# Side-chain substitutions in a minibinder for ribosomal protein bS16

The starting design is a 64-residue minibinder that lays two helices and their connecting loop against bS16, a protein of the bacterial small ribosomal subunit.

Target sequence: MVKIRLNRMGRRHQPFYRIVIVDSRNKRSGKYIESIGYYDPLNNSNQYKVDEDKALDWLLKGAQPTDTARRILRKMGVMKRYDEIKFQARKEKGVKESNEIVEPEGEEVKE

Starting design: QQLEQEKAELLAEYDRLEAEYDRLARLGRDKYEHPIDRLIMLLINTMERVAELQAMIAAIAAQQ

Folding the sequences together gives this model.
Amino acid sequence: MVKIRLNRMGRRHQPFYRIVIVDSRNKRSGKYIESIGYYDPLNNSNQYKVDEDKALDWLLKGAQPTDTARRILRKMGVMKRYDEIKFQARKEKGVKESNEIVEPEGEEVKE
Amino acid sequence: QQLEQEKAELLAEYDRLEAEYDRLARLGRDKYEHPIDRLIMLLINTMERVAELQAMIAAIAAQQ
């Protein structure tokens, strides 16, 4: 199972968190597949940076964010985009299943 | 000033939370994922409050 979580990287009193993709079946501590962003609480100009397209791609592949990662992704608008895509996909599938029943009868018109 | 004292107390709390994070991370990030994630949330919230206090202190100093 692939997860999205935060790793603390900075030094004492200089916190820096990297937002990373990890495989939960890999038990080696600190190892991750890739970084998709960071959070720097002391940076007045750029506290959050997230590659939104990469994050969205991983979410669509089934990656599960931790509560903290989900909060950050929601602040950046990624979770809204993900929810919209999932909602539209389910709506189209559901409509198709519920409405495909009508069987046209005697519809052999050559015109 | 009381704002500086509050900031110092929050940094002390941050240090305690950070030590706890380091301990659990050493024991296993995957095994302790949930409590580690909670600690990260607390660490972030505490440092955001520190940053807020720092901005208030700077604004007071700038009114001079």

Every structure here is computed and every verdict on binding comes from a predicted score for the interface, so neither is measured.

The binder's first helix faces target Arg8 and His13, and its loop reaches target Arg5. On the second helix, Asp37 hydrogen-bonds to the target segment from Thr66 to Thr68, while Ile40, Ile44 and Met47 cover a largely nonpolar surface.

## 1. Met41Ala

What happens when Met41, on the binder's second helix, is cut back to alanine? Predicted binding is about the same. Methionine rests against target Thr68 and Arg71, whereas alanine only grazes Thr68. Binder Asp37 loses its backbone hydrogen bond to that threonine, but Ile40 gains contact with it, perhaps compensating. The starting design remains the running best.

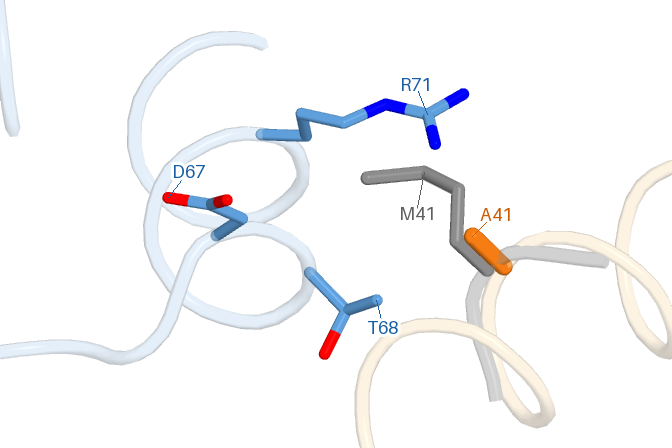
Met41Ala beside target Asp67, Thr68 and Arg71, with the old side chain gray, the new one orange and target residues blue. Throughout, dashed lines are the polar contacts of just the one model drawn; the text goes by what most predictions agree on, which may be fewer bonds.

## 2. Tyr21Trp

Does a larger ring on the first helix, Tyr21Trp, make a difference? The variant comes out roughly level in the prediction and is not kept. Tyrosine lies against target Arg8 and hydrogen-bonds to its backbone. Tryptophan retains only the packing, which suggests that this hydrogen bond is dispensable here.

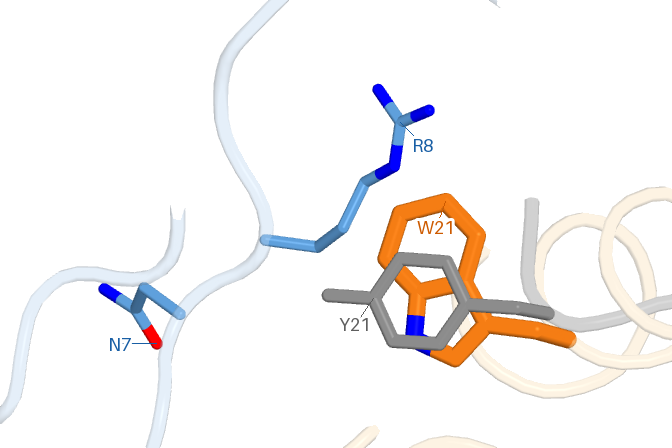
Tyr21Trp with target Asn7 and Arg8.

## 3. Leu43Gly

How does the second helix fare when Leu43Gly removes a side chain altogether? The substitution is predicted to improve binding, and this variant becomes the running best.

Leucine and glycine both make only marginal contact with target Tyr17, so the local contacts do not explain it. The changes appear on the binder's first helix: Leu11 replaces Asp15 in packing against target His13, Tyr14 hydrogen-bonds to target Tyr17, and Asp22 forms a salt bridge with target Arg8. Glycine usually destabilizes a helix, but removing bulk here may let the neighboring helix settle differently.

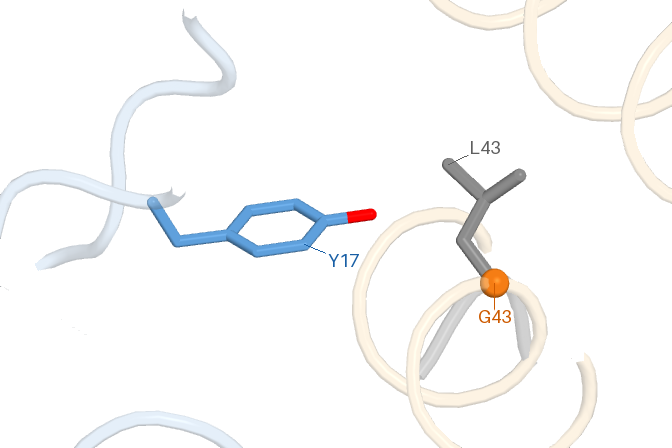
Leu43Gly next to target Tyr17.

## 4. Glu18Ala

What follows when Glu18Ala takes a negative charge off the first helix? Predicted binding hardly moves, so the running best keeps Glu18. The salt bridge to target Arg8 disappears, although alanine still touches that residue. Binder Tyr14 gains a hydrogen bond to Arg8 and contact with target His13, which may offset the loss.

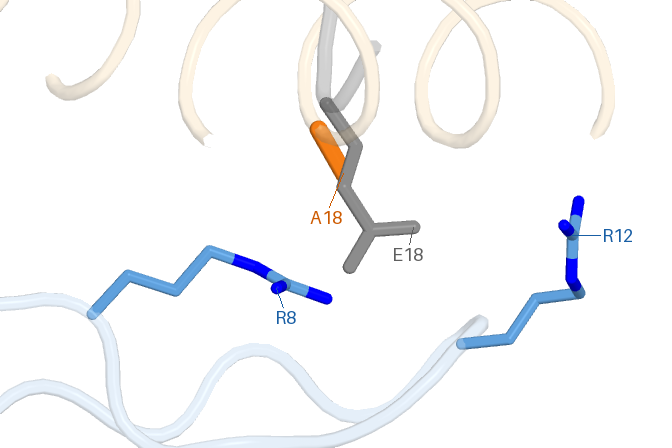
Glu18Ala with target Arg8 and Arg12.

## 5. Leu11His and Tyr21Trp

How do Leu11His and Tyr21Trp work together on the first helix? The variant is a far poorer predicted binder and is set aside. Leucine leans on target His13, but histidine finds no stable partner. Tryptophan again contacts target Arg8 without the backbone hydrogen bond.

Binder Asp15 also loses its links to target Arg12 and His13, and Ile44 leaves target Tyr17, though Glu48 gains a hydrogen bond to target Tyr48. Tyr21Trp was neutral in the starting design, which casts suspicion on Leu11His without isolating it.

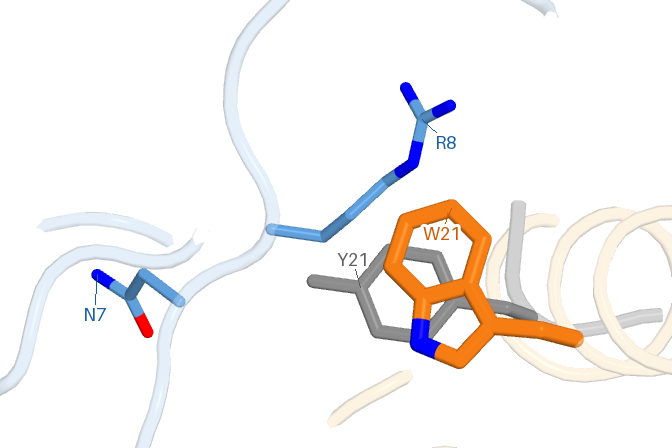
Tyr21Trp, one of the two substitutions, near target Asn7 and Arg8.

## 6. Val50Phe

What does an aromatic ring do late in the second helix, as Val50Phe? It is expected to hurt binding, and valine stays. Both side chains sit against target Leu42, so the extra bulk brings no new partner, while binder Met47 loses contact with target His13. The ring may disturb the fit of the helix around it.

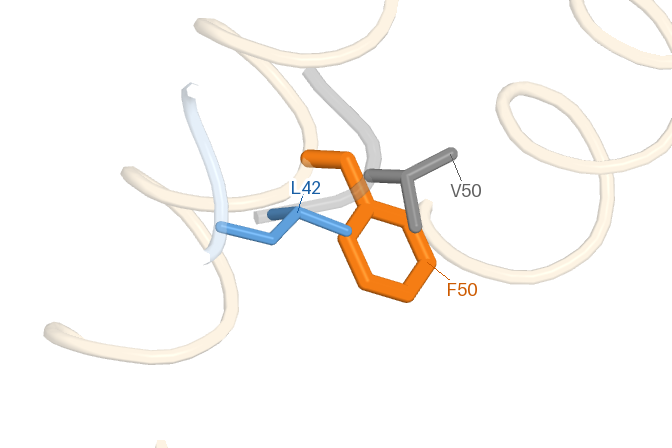
Val50Phe beside target Leu42.

## 7. Leu11Gln

Is a polar, uncharged side chain better or worse at binder position 11? Leu11Gln comes out behind in the prediction and is dropped. Glutamine does not maintain leucine's contact with target His13. The salt bridge from binder Asp15 to target Arg12 also goes, as does the packing of Met47 and Val50 against target His13 and Leu42, respectively. A nonpolar side chain against the histidine ring may help seat both helices.

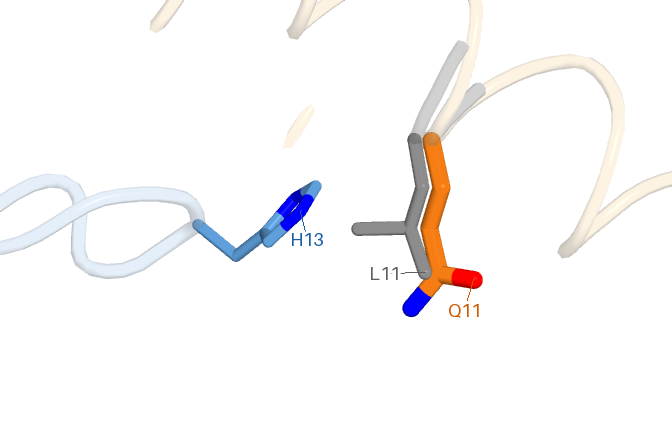
Leu11Gln with target His13.

## 8. Val50Met and Gln54Val

What comes of changing neighboring turns of the second helix with Val50Met and Gln54Val? The pair is far inferior by the score, and neither is carried forward. Val50 had nestled against target Leu42 and Gln54 had brushed it, but neither replacement holds a lasting contact.

Binder Met47 also parts from target His13 and Leu42, and Glu48 loses its hydrogen bond to target Tyr39. This end of the interface appears to loosen, though the blame cannot be assigned to either substitution.

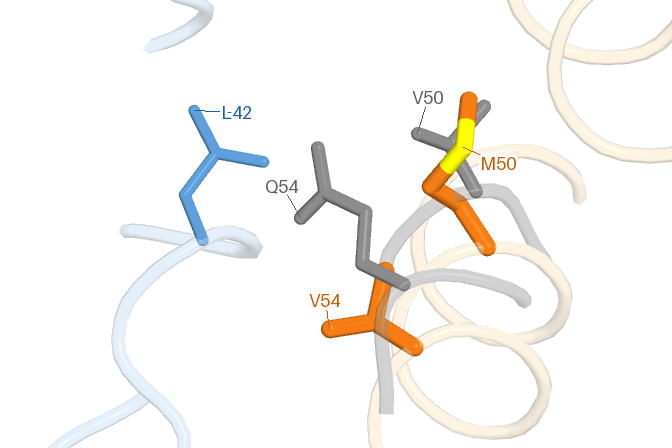
Val50Met and Gln54Val near target Leu42.

## 9. Asp37Ile

How does the second helix respond when Asp37Ile exchanges an acid for a branched hydrocarbon? The substitution is predicted to impair binding severely, and the running best is unchanged.

Aspartate hydrogen-bonds to target Thr66 and Thr68 and to the backbone of Asp67 and Thr68. A short carboxylate suits such a site at the start of a helix, where backbone amides need acceptors, even with the negative Asp67 close by. Isoleucine's side chain cannot accept these bonds. That is a plausible cause, but the variant cannot be placed reliably on the target, so its contacts are unknown.

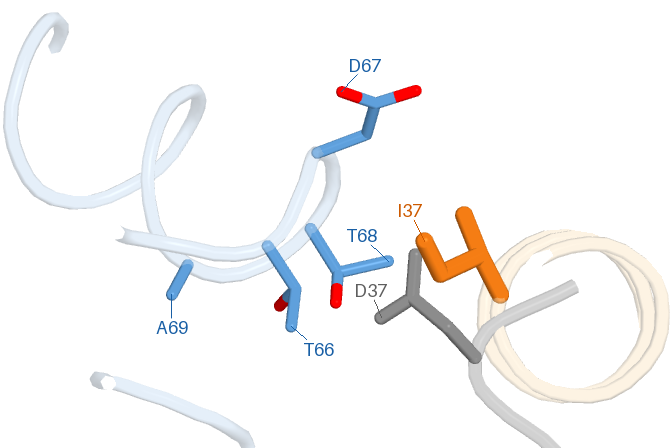
Asp37Ile with target Thr66, Asp67, Thr68 and Ala69.

## 10. Leu11Lys

What about a long, positively charged side chain on the first helix, Leu11Lys? This makes a poorer predicted binder, so leucine is retained. Lysine gives up the contact with target His13 and finds no dependable substitute. Binder Asp15 loses its salt bridge to target Arg12, and Met47 leaves target His13 and Leu42, although Glu48 gains a hydrogen bond to target Tyr48. Histidine, glutamine and lysine all point toward a preference for nonpolar packing here.

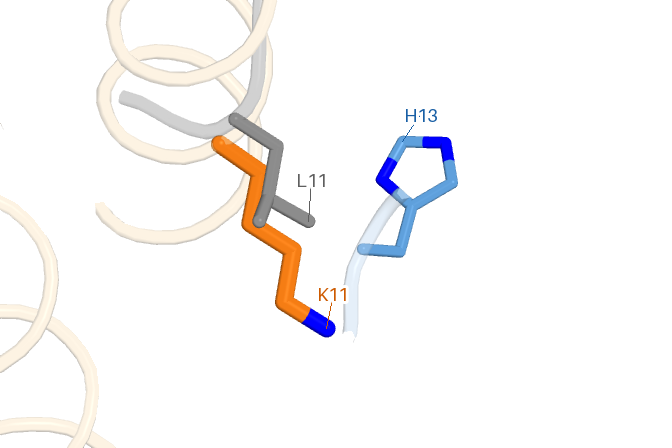
Leu11Lys beside target His13.

## 11. Asp30Glu

Does lengthening an acid in the binder's loop, Asp30Glu, matter? By the score it is about a tie, and Asp30 stays. Either acid forms a salt bridge with target Arg5, suggesting that this site tolerates a difference in reach. The bridge from binder Asp22 to target Arg8 is lost without an evident net cost.

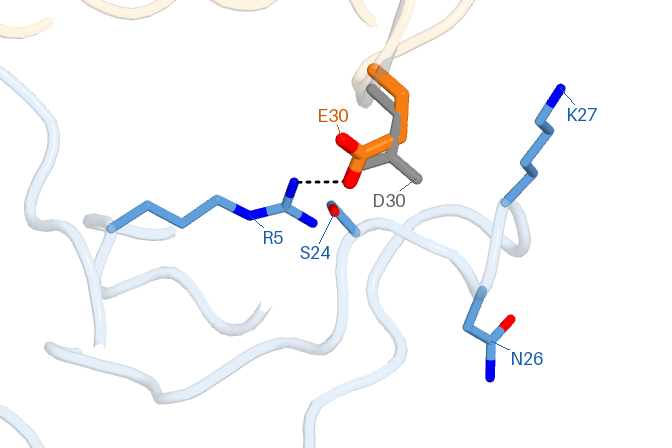
Asp30Glu among target Arg5, Ser24, Asn26 and Lys27.

## 12. Ile40Trp

What is the effect of Ile40Trp, which puts a much larger side chain on the second helix? The variant falls behind in the prediction and is not adopted. Isoleucine fits against target Leu6 and Tyr17, while tryptophan keeps Tyr17 and trades Leu6 for Arg8.

Binder Glu18 and Tyr21 both stop packing against Arg8, and Tyr21 loses its hydrogen bond there, though Asp15 gains contact with target His13. The large ring seems to crowd the arginine's existing partners.

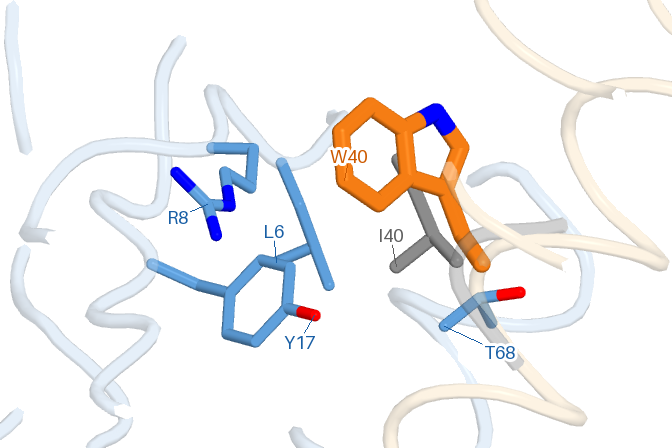
Ile40Trp with target Leu6, Arg8, Tyr17 and Thr68.

## 13. Glu18Ala and Tyr21Glu

What if Glu18Ala and Tyr21Glu move a negative charge one turn along the first helix? The variant comes out ahead in the prediction, and both substitutions join Leu43Gly in the running best.

Ala18 gives up the salt bridge to target Arg8 and scarcely reaches it. Glu21 lies along that arginine and forms a salt bridge in place of tyrosine's backbone hydrogen bond. Binder Tyr14 and Asp15 gain contact with target His13, while Tyr14 loses its hydrogen bond to target Tyr17. Since Glu18Ala alone was neutral, Tyr21Glu appears to make the difference, at least alongside Ala18, perhaps by presenting the charge from a better angle.

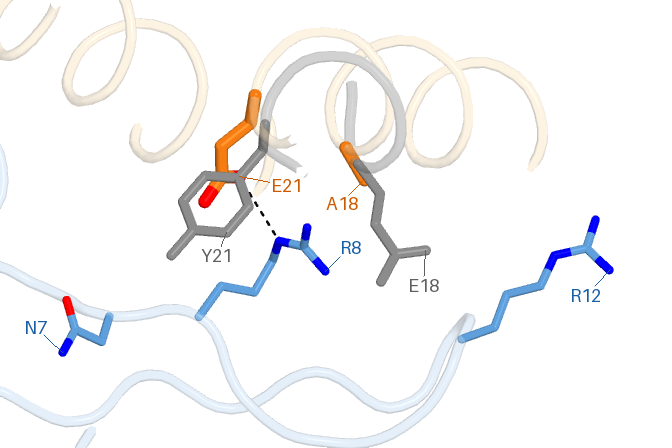
Tyr21Glu and Glu18Ala near target Asn7, Arg8 and Arg12.

## 14. Met41Ala

How does Met41Ala behave in this new setting? Predicted binding is again essentially unchanged, and methionine remains. Here it rests on target Asp67 and Thr68, while alanine only skims Thr68. Similar outcomes in two backgrounds suggest that this second-helix side chain contributes little, despite lying at the interface.

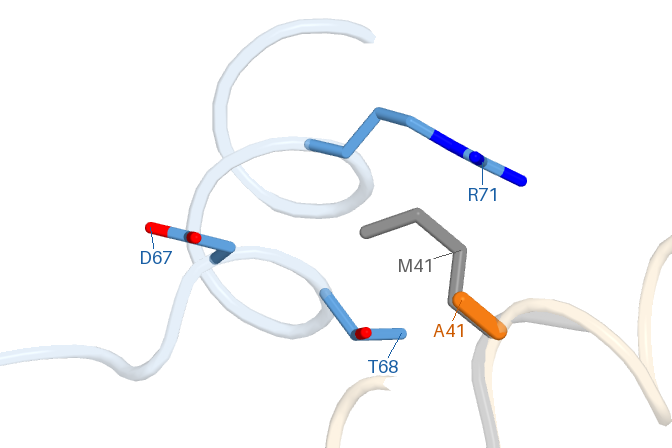
Met41Ala with target Asp67, Thr68 and Arg71.

## 15. Asp37Ala and Glu48Gln

What happens when Asp37Ala and Glu48Gln neutralize two acids on the second helix? Together they are expected to hurt binding greatly, and both acids are kept. Ala37 has only glancing contact with target Asp67 and Thr68 in place of aspartate's hydrogen-bond network. Gln48 loses the hydrogen bond to target Tyr39 and merely brushes Tyr39, Tyr48 and Lys75.

Binder Val50 and Ala51 also come away from target Leu42. The result agrees with Asp37Ile in suggesting that the aspartate matters, but Glu48Gln may share responsibility.

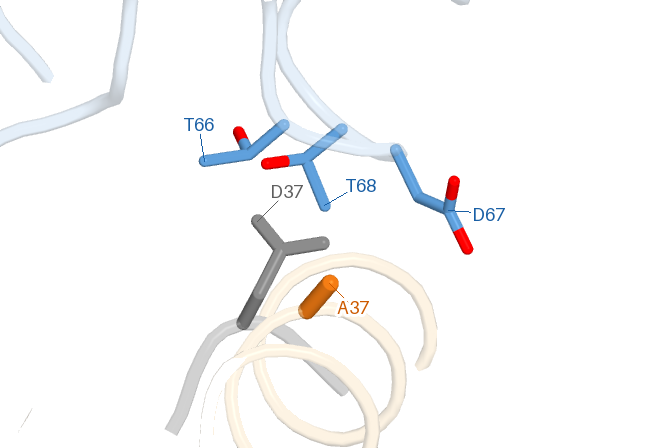
Asp37Ala, one of the two substitutions, beside target Thr66, Asp67 and Thr68.

## 16. Tyr14Phe

Does removing a hydroxyl from the first helix, Tyr14Phe, change anything? It yields a better predicted binder, which becomes the running best. Tyrosine contacts target Arg8, His13 and Pro15, and phenylalanine keeps Arg8 and Pro15, so no added contact explains the gain. The hydrogen bond to target Tyr17 was already gone in variant 13, and removing the hydroxyl may spare the cost of burying an unpaired polar group.

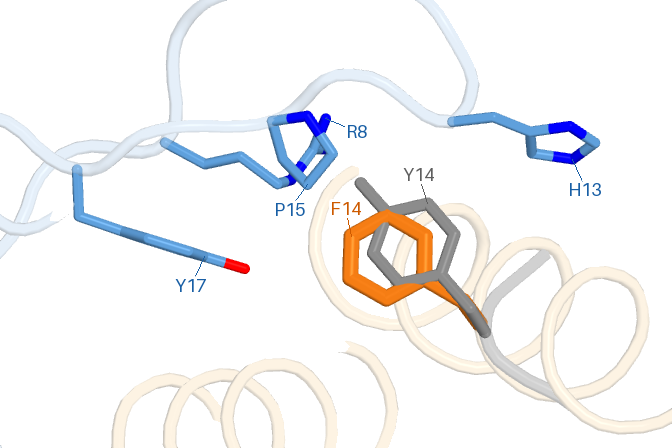
Tyr14Phe with target Arg8, His13, Pro15 and Tyr17.

## The overall best and what bS16 asks of a binder

The overall best carries Tyr14Phe, Glu18Ala, Tyr21Glu and Leu43Gly. It is a far better predicted binder than the starting design, and its interface is modelled with confidence.

Final design: QQLEQEKAELLAEFDRLAAEEDRLARLGRDKYEHPIDRLIMLGINTMERVAELQAMIAAIAAQQ

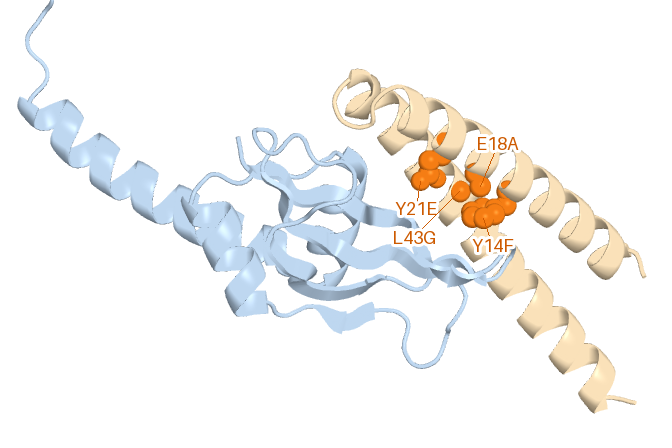
The whole final complex, with the target pale blue, the binder pale orange and side chains that differ from the start as orange spheres.

The predictions favor acids facing the target's basic residues: binder Glu21 and Asp22 at Arg8, Asp15 at Arg12, Glu33 at Lys3, and either aspartate or glutamate in position 30 at Arg5. They especially favor keeping binder Asp37 to accept hydrogen bonds from the target's Thr66 to Thr68 segment. Binder Glu48 engages target Tyr39 and Lys75, although its separate contribution is untested.

They also favor nonpolar side chains of fitting size: binder Leu11 against target His13, Phe14 against Arg8 and Pro15, Ile40 against Leu6 and Tyr17, and Val50 against Leu42. Binder Ile44 and Met47 complete this surface but are never varied. Glycine is preferred to leucine at binder position 43, while positions 18 and 41 tolerate alanine. The changes to avoid, according to the predictions, are polar or charged residues at position 11, bulky rings at 40 or 50, and loss of the aspartate at 37.